# Tuning an antibody against an ImmA/IrrE metallo-endopeptidase

A tyrosine sits in a loop beside a proline, just past a run of charged residues. It is a landmark of the site studied here, on an ImmA/IrrE family metallo-endopeptidase from Bacillaceae.

Target sequence: MIPKQVKVAGLNYVVEEKPYVGINNNKNFLGACDYDQTTIEILENISDERKEEVFVHELTHAIFEAAGYDEQDEEMINRLGKVLNQVLKDNPNMLSERKSPPELETGGETVKAIQKSLLEAERKEARIKGMR

Starting antibody Fv: VH: DVQLQESGPSLVKPSQTLSLTCSVTGDSVSSDPWSWIRKFPGNRLEYMGFVTPRGKPYYNPSLKSRISITRDTSKNQYYLDLNSVTTEDTATYYCANLKRDYWGQGTLVTVSA VL: DIVLTQSPATLSVTPGNSVSLSCRASQSVSFDLHWYQQKSHESPRLLIKYAKQLLSGIPSRFSGSGSGTDFTLSINSVETEDFGMYFCQQKKSWPFTFGGGTKLEIK

Co-folded model of the target and the binder:
Amino acid sequence: MIPKQVKVAGLNYVVEEKPYVGINNNKNFLGACDYDQTTIEILENISDERKEEVFVHELTHAIFEAAGYDEQDEEMINRLGKVLNQVLKDNPNMLSERKSPPELETGGETVKAIQKSLLEAERKEARIKGMR
Amino acid sequence: DVQLQESGPSLVKPSQTLSLTCSVTGDSVSSDPWSWIRKFPGNRLEYMGFVTPRGKPYYNPSLKSRISITRDTSKNQYYLDLNSVTTEDTATYYCANLKRDYWGQGTLVTVSA
Amino acid sequence: DIVLTQSPATLSVTPGNSVSLSCRASQSVSFDLHWYQQKSHESPRLLIKYAKQLLSGIPSRFSGSGSGTDFTLSINSVETEDFGMYFCQQKKSWPFTFGGGTKLEIK
Repeated sequence: MIPKQVKVAGLNYVVEEKPYVGINNNKNFLGACDYDQTTIEILENISDERKEEVFVHELTHAIFEAAGYDEQDEEMINRLGKVLNQVLKDNPNMLSERKSPPELETGGETVKAIQKSLLEAERKEARIKGMR
Repeated sequence: DVQLQESGPSLVKPSQTLSLTCSVTGDSVSSDPWSWIRKFPGNRLEYMGFVTPRGKPYYNPSLKSRISITRDTSKNQYYLDLNSVTTEDTATYYCANLKRDYWGQGTLVTVSA
Repeated sequence: DIVLTQSPATLSVTPGNSVSLSCRASQSVSFDLHWYQQKSHESPRLLIKYAKQLLSGIPSRFSGSGSGTDFTLSINSVETEDFGMYFCQQKKSWPFTFGGGTKLEIK
């Protein structure tokens, strides 16, 4: 499922599904990224899985533009986008905000879980150093 | 909760510069493209121009070198300057973000001697 | 510039009846044709994007059709809240242009 909007380095990108992307006579475009209008365009009549691939590809363009890369190698973007799409699907919520789901309703338990994780990381770090 | 509010004079004399301010709240003027659109008597709409998040302006060629769209990110405002106005520039002026369908309330500017 | 010609200029209708508003482009805009409504003393609002995509919160009695040069906005069973101005807009080519508008008024 692709989002309807995404923020990229403070820029508000809208995600538009369109009947055609690009010039009418060029049917090879499945998506586009408009940096001036901060819009990601995706062809609407493709599978949901294919839309997700196209979205990550165009998002990769938006990221490179925001990072200051005025010229972008399309083959590199395609390869990076495919791997990035896989990484995101294999690791849902890997950078999620630390929200307190039902525990927020009961108080302090989320803080305790975070503190416990930090203690366990410190213990593992010490063991890793010892094994050098 | 993005809101846009136009401000500026309601009356401008011919040959003067029309200067308007759009105050944006609820989002940063540097995170979206922002537009000026005007509606003439008789209900004709004209897209005057926009400024990109990086500050690059795009102007309607019908306005040639008379138009300037600028912004001040510290005040979260963007501006319209229209030089050498005539009575044909009498219109309701809107600031807008058409990508997200945000509009100001509009301000009527009358150009009259 | 791409010229959008809207017809009719004024459309008088009794609530409950259905209407169609026409927008014709001077050259193909593919699907980059969008419809706005403006009621008296209000700012415009977007109803339909890309010729056929109804925005969230817009009543289903509104629909759009067409591609290329000929586009139609349809309102099934017009309600009293629907009276006002309707504008088409193309975003295929800069400068983005609006049609001259159709005024929908009570008969």

Nothing here is measured: all structures and outcomes are computed predictions. Numbering is sequential along each chain. Antibody residues are marked VH or VL, and unmarked residues belong to the target.

At the start, VH meets the target around N12, D36 to T38 and E65, while VL covers E16 to Y20 and E44.

## Variant 1

What do VH T52R and VH R54N do to the starting design?

Prediction: The variant is expected to bind more weakly, so the start is retained. In CDR-H2, VH R52 gains a salt bridge with D36, but VH N54 loses the arginine's salt bridge and hydrogen bond to E65. The new ion pair apparently cannot repay that loss.

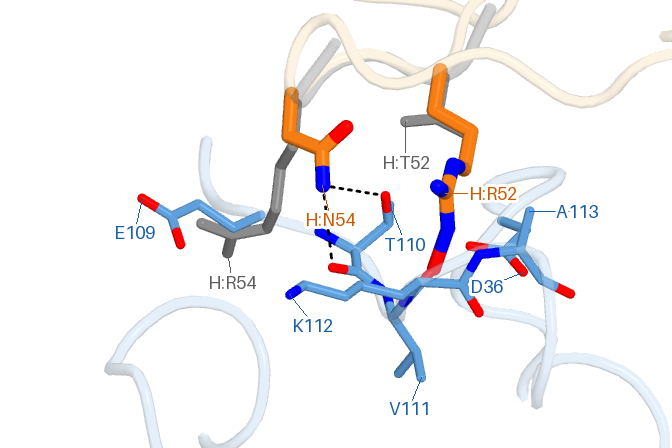
VH T52R and VH R54N near target D36 and E109 to A113, with the old binder laid onto the new pose (old side chains gray, new orange, target blue). Dashes in these pictures mark polar contacts in a single prediction; the text goes by what most predictions agree on, which may be fewer bonds.

## Variant 2

How about VH S31D with VH P53A?

Prediction: This pair is computed to be highly unfavorable. VH S31 pairs backbone to backbone with N12, and VH P53 rests against L11 and T38. The variant cannot be placed reliably, so losing the proline's packing and rigidity is only a possible cause.

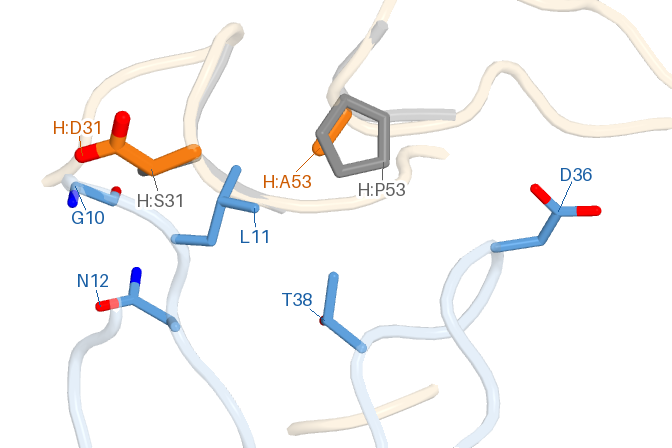
VH S31D and VH P53A laid onto the earlier pose, near target G10 to N12, D36 and T38.

## Variant 3

What follows from VL S30I and VL K52Y?

Prediction: Together they are predicted to boost binding, giving the best design so far. In CDR-L1, VL S30 only grazes Y20, whereas isoleucine lies against Y20 and K27. In CDR-L2, an unengaged lysine gives way to a tyrosine that contacts P19 and hydrogen-bonds to E44. VL D32 also trades its K18 salt bridge for a hydrogen bond and packing with Y20. Fuller coverage of this loop plausibly explains the gain.

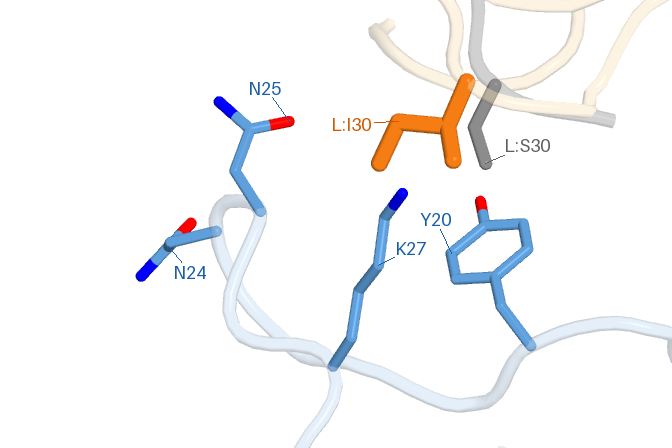
VL S30I beside target Y20, N24, N25 and K27.

## Variant 4

How does that design respond to VH P33T and VL Y50Q?

Prediction: Modelled binding is far worse, and no dependable pose emerges. VH P33 sits against Q37, while VL Y50 hydrogen-bonds to E16 and spreads across E16, K18 and P19. Glutamine lacks that broad ring and threonine may loosen CDR-H1, so either could be responsible.

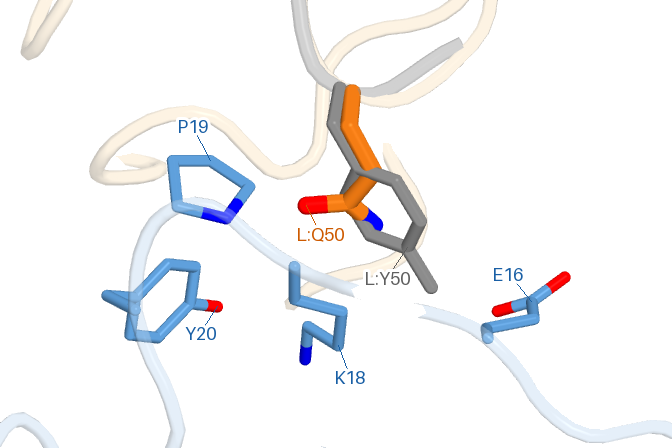
VL Y50Q laid onto the earlier pose, with target E16, K18, P19 and Y20.

## Variant 5

What happens with VH S30L and VL F31D?

Prediction: These mutations are predicted to be very harmful. VH S30 merely brushes L11, but VL F31 covers P19 and Y20. A charged aspartate probably suits those rings poorly, although the variant's placement is too uncertain to confirm this.

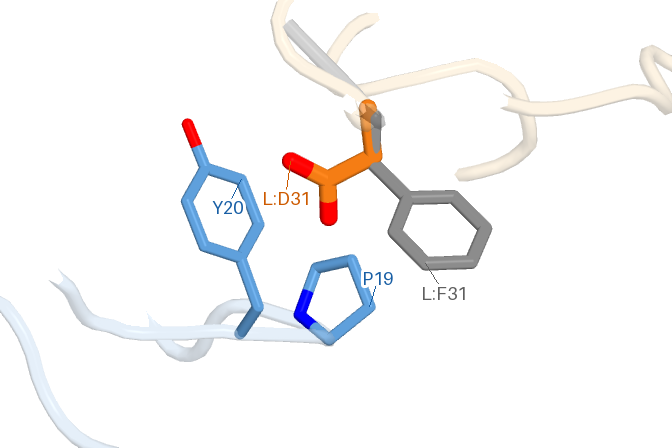
VL F31D laid onto the earlier pose, with target P19 and Y20.

## Variant 6

Where do VH F50N and VL Y52T lead?

Prediction: The antibody is predicted to bind much more weakly. The mutations remove the aromatic side chains facing Q37 (VH F50) and P19 and E44 (VL Y52). Shorter polar residues may not reach these partners, but there is no trustworthy pose to check.

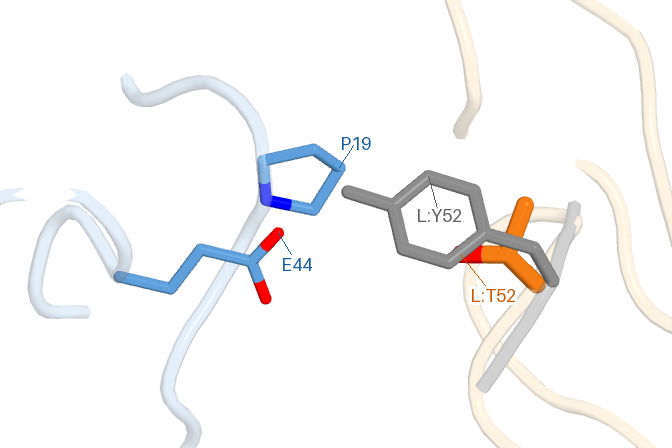
VL Y52T laid onto the earlier pose, with target P19 and E44.

## Variant 7

What comes of VH T52N with VL F96W?

Prediction: The pair is computed to be favorable and is carried forward. VH N52 keeps threonine's contact with D36 and adds a hydrogen bond, a natural role for an amide facing a carboxylate. In CDR-L3, the larger VL W96 reaches Q37, where phenylalanine makes no lasting contact. VH F50 now touches D36 too. Either mutation, or both, may supply the benefit.

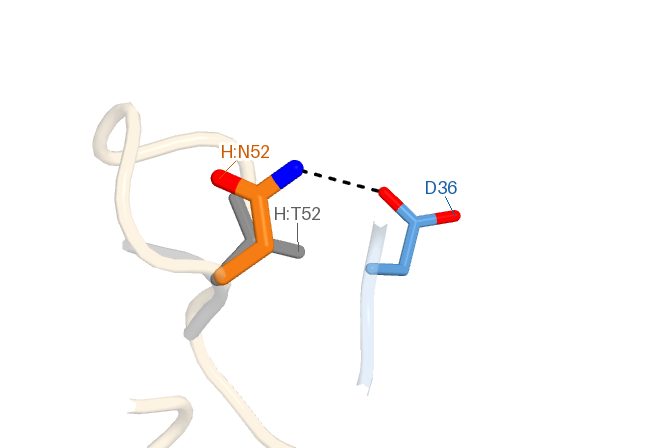
VH T52N beside target D36.

## Variant 8

How do VH D27H and VH K99T fare?

Prediction: They are predicted to diminish binding and are dropped. VH H27 preserves the hydrogen bond to N12. In CDR-H3, VH T99 touches Q37 but gives up lysine's contact with V14 and its hydrogen bonds to T38 and the N12 backbone. VH D32 also stops packing against N12. These losses seem to outweigh a new hydrogen bond from VH R100 to Q5.

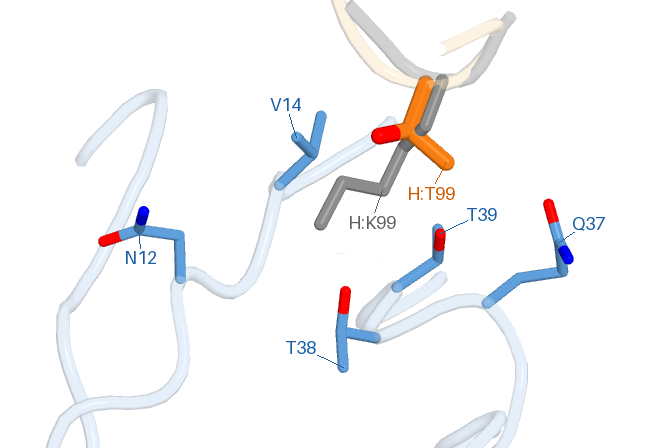
VH K99T among target N12, V14 and Q37 to T39.

## Variant 9

What is the effect of VH P53G and VL Y52F?

Prediction: Much weaker binding is expected, and the pose is unresolved. Phenylalanine lacks the hydroxyl that VL Y52 offers E44, while glycine removes the proline ring from L11 and T38 and may make CDR-H2 floppy. Their effects cannot be separated.

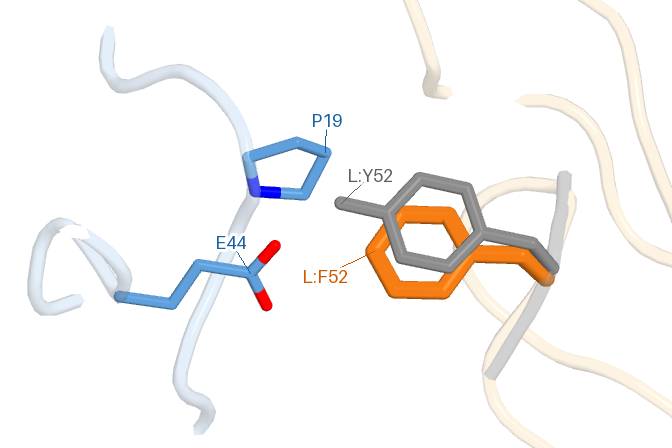
VL Y52F laid onto the earlier pose, with target P19 and E44.

## Variant 10

What about VH D32Q with VL K91V?

Prediction: This variant is predicted to bind more tightly and becomes the best design so far. The mutated residues' own contacts do not explain why. VH Q32 loses aspartate's hydrogen bond to N12 and only skims N12 and T38, and VL position 91 has no steady partner before or after.

The effect may be indirect. VH K99 leaves N12 and V14 for T39 and a salt bridge with E16, and VH P33 gains contact with T38, although VH S31 loses a hydrogen bond to the G10 backbone.

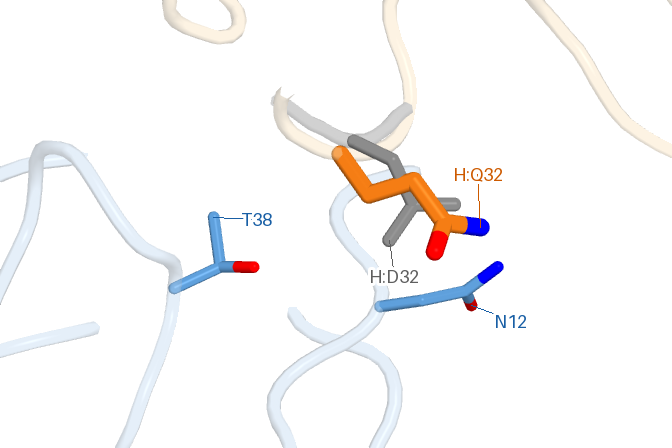
VH D32Q near target N12 and T38.

## Variant 11

How do VH R100K and VL Y50G affect that design?

Prediction: The computed effect is strongly unfavorable. VH R100 hydrogen-bonds to Q5 and the N12 backbone and lies along N12 and V14, whereas lysine keeps only V14. VL G50 gives up tyrosine's hold on E16, K18 and P19. Both losses probably matter, and matching arginine's charge does not preserve its hydrogen bonds here.

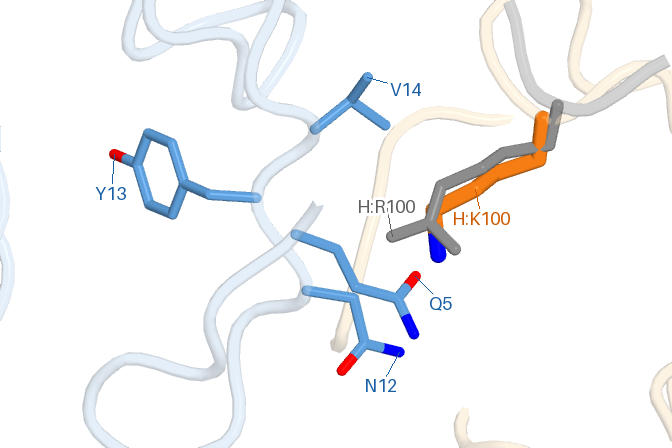
VH R100K with target Q5 and N12 to V14.

## Variant 12

What do VH P33S and VH F50Y bring?

Prediction: The variant is predicted to bind far worse. The original residues pack along D36 to T38. In their place, VH S33 hydrogen-bonds to D36 and VH Y50 to D34 and Q37, but the antibody sits differently on the target. The added hydroxyls may favor a poorer overall fit.

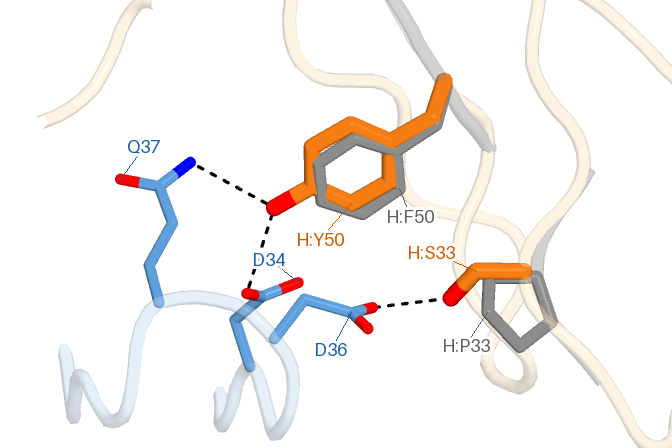
VH F50Y and VH P33S near target D34, D36 and Q37, with the old binder laid onto the new pose.

## Variant 13

How does VH P33N with VL K92L turn out?

Prediction: Expected binding is sharply diminished, with no reliable pose. Asparagine replaces the proline lying against Q37 and T38, and leucine's side chain cannot reproduce the hydrogen bond from VL K92 to N25. Each replacement of VH P33 tried fares badly, which suggests that it matters, though it never changes alone.

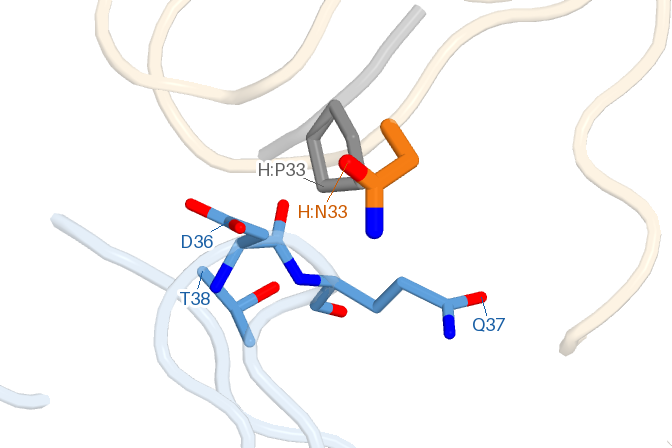
VH P33N beside target D36 to T38.

## Variant 14

What results from VH S31L and VH N52S?

Prediction: The combination is predicted to be harmful. VH L31 touches G10 and L11 but loses the backbone pairing with N12, while VH S52 stays against D36 without a hydrogen bond. The links from VH D27 to N12, VH P33 to T38 and VH R100 to Q5 also vanish. Extra nonpolar contact seems a poor exchange for this network.

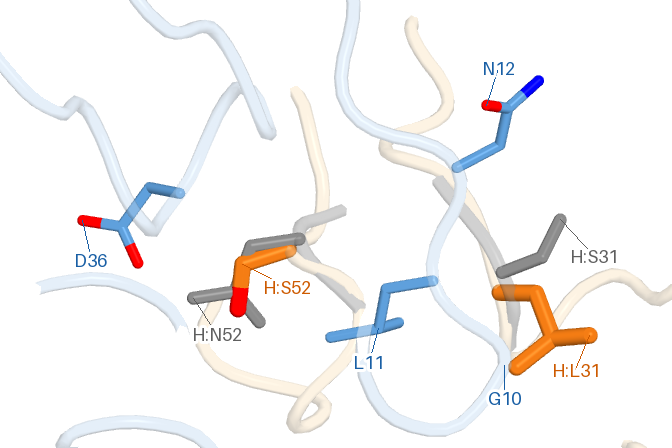
VH S31L and VH N52S with target G10 to N12 and D36.

## Variant 15

What happens with VH K99D and VL K49F?

Prediction: The antibody is expected to bind far more weakly. Both lysines form salt bridges with E16, and the mutations reverse one charge and remove the other. Lost attraction is a likely cause, though the variant's position remains uncertain.

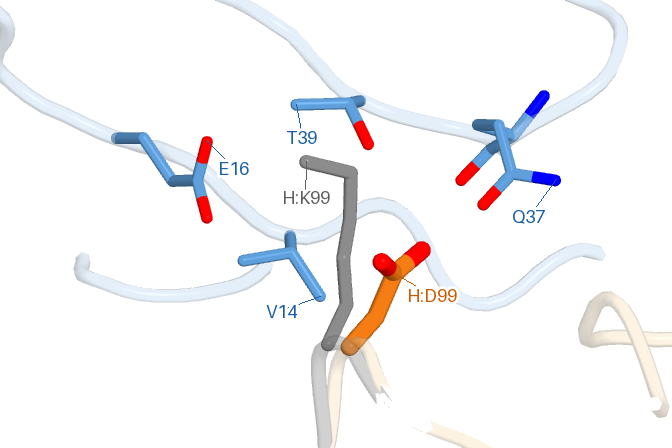
VH K99D laid onto the earlier pose, with target V14, E16, Q37 and T39.

## The final design

Variant 10 is the best overall, carrying VH D32Q, VH T52N, VL S30I, VL K52Y, VL K91V and VL F96W. It is predicted to bind far better than the start, with a confidently modelled interface.

Final sequence: VH: DVQLQESGPSLVKPSQTLSLTCSVTGDSVSSQPWSWIRKFPGNRLEYMGFVNPRGKPYYNPSLKSRISITRDTSKNQYYLDLNSVTTEDTATYYCANLKRDYWGQGTLVTVSA VL: DIVLTQSPATLSVTPGNSVSLSCRASQSVIFDLHWYQQKSHESPRLLIKYAYQLLSGIPSRFSGSGSGTDFTLSINSVETEDFGMYFCQQVKSWPWTFGGGTKLEIK

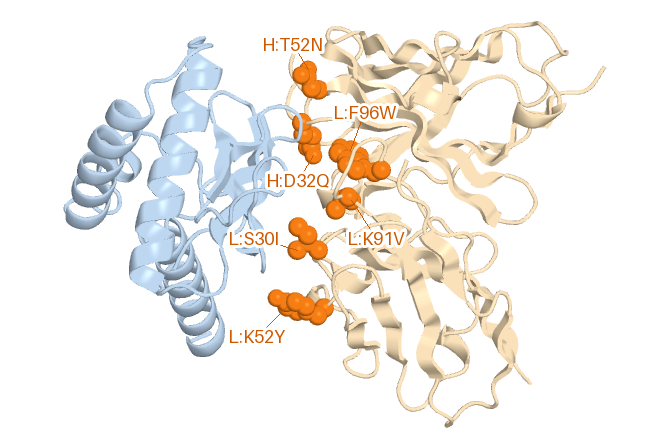
The final complex, with the target pale blue, the binder pale orange and side chains that differ from the start as orange spheres.

## What this target wants

Because the mutations come in pairs, preferences at single positions are inferences. Around P19 and Y20, the predictions favor large nonpolar or aromatic side chains: VL I30, VL F31, VL Y50 and VL Y52, with the tyrosines also hydrogen-bonding to E16 and E44.

Along D36 to T38, they favor ring packing from VH P33, VH F50, VH P53 and VL W96, plus an amide at VH position 52 for D36. Positive charges suit the glutamates, with VH K99 and VL K49 facing E16 and VH R54 facing E65. N12 takes hydrogen bonds from VH D27, VH R100 and the backbone of VH S31.

The predictions disfavor shrinking the interface aromatics, replacing those prolines, removing the charges that face glutamates, and adding contacts at the expense of the existing fit.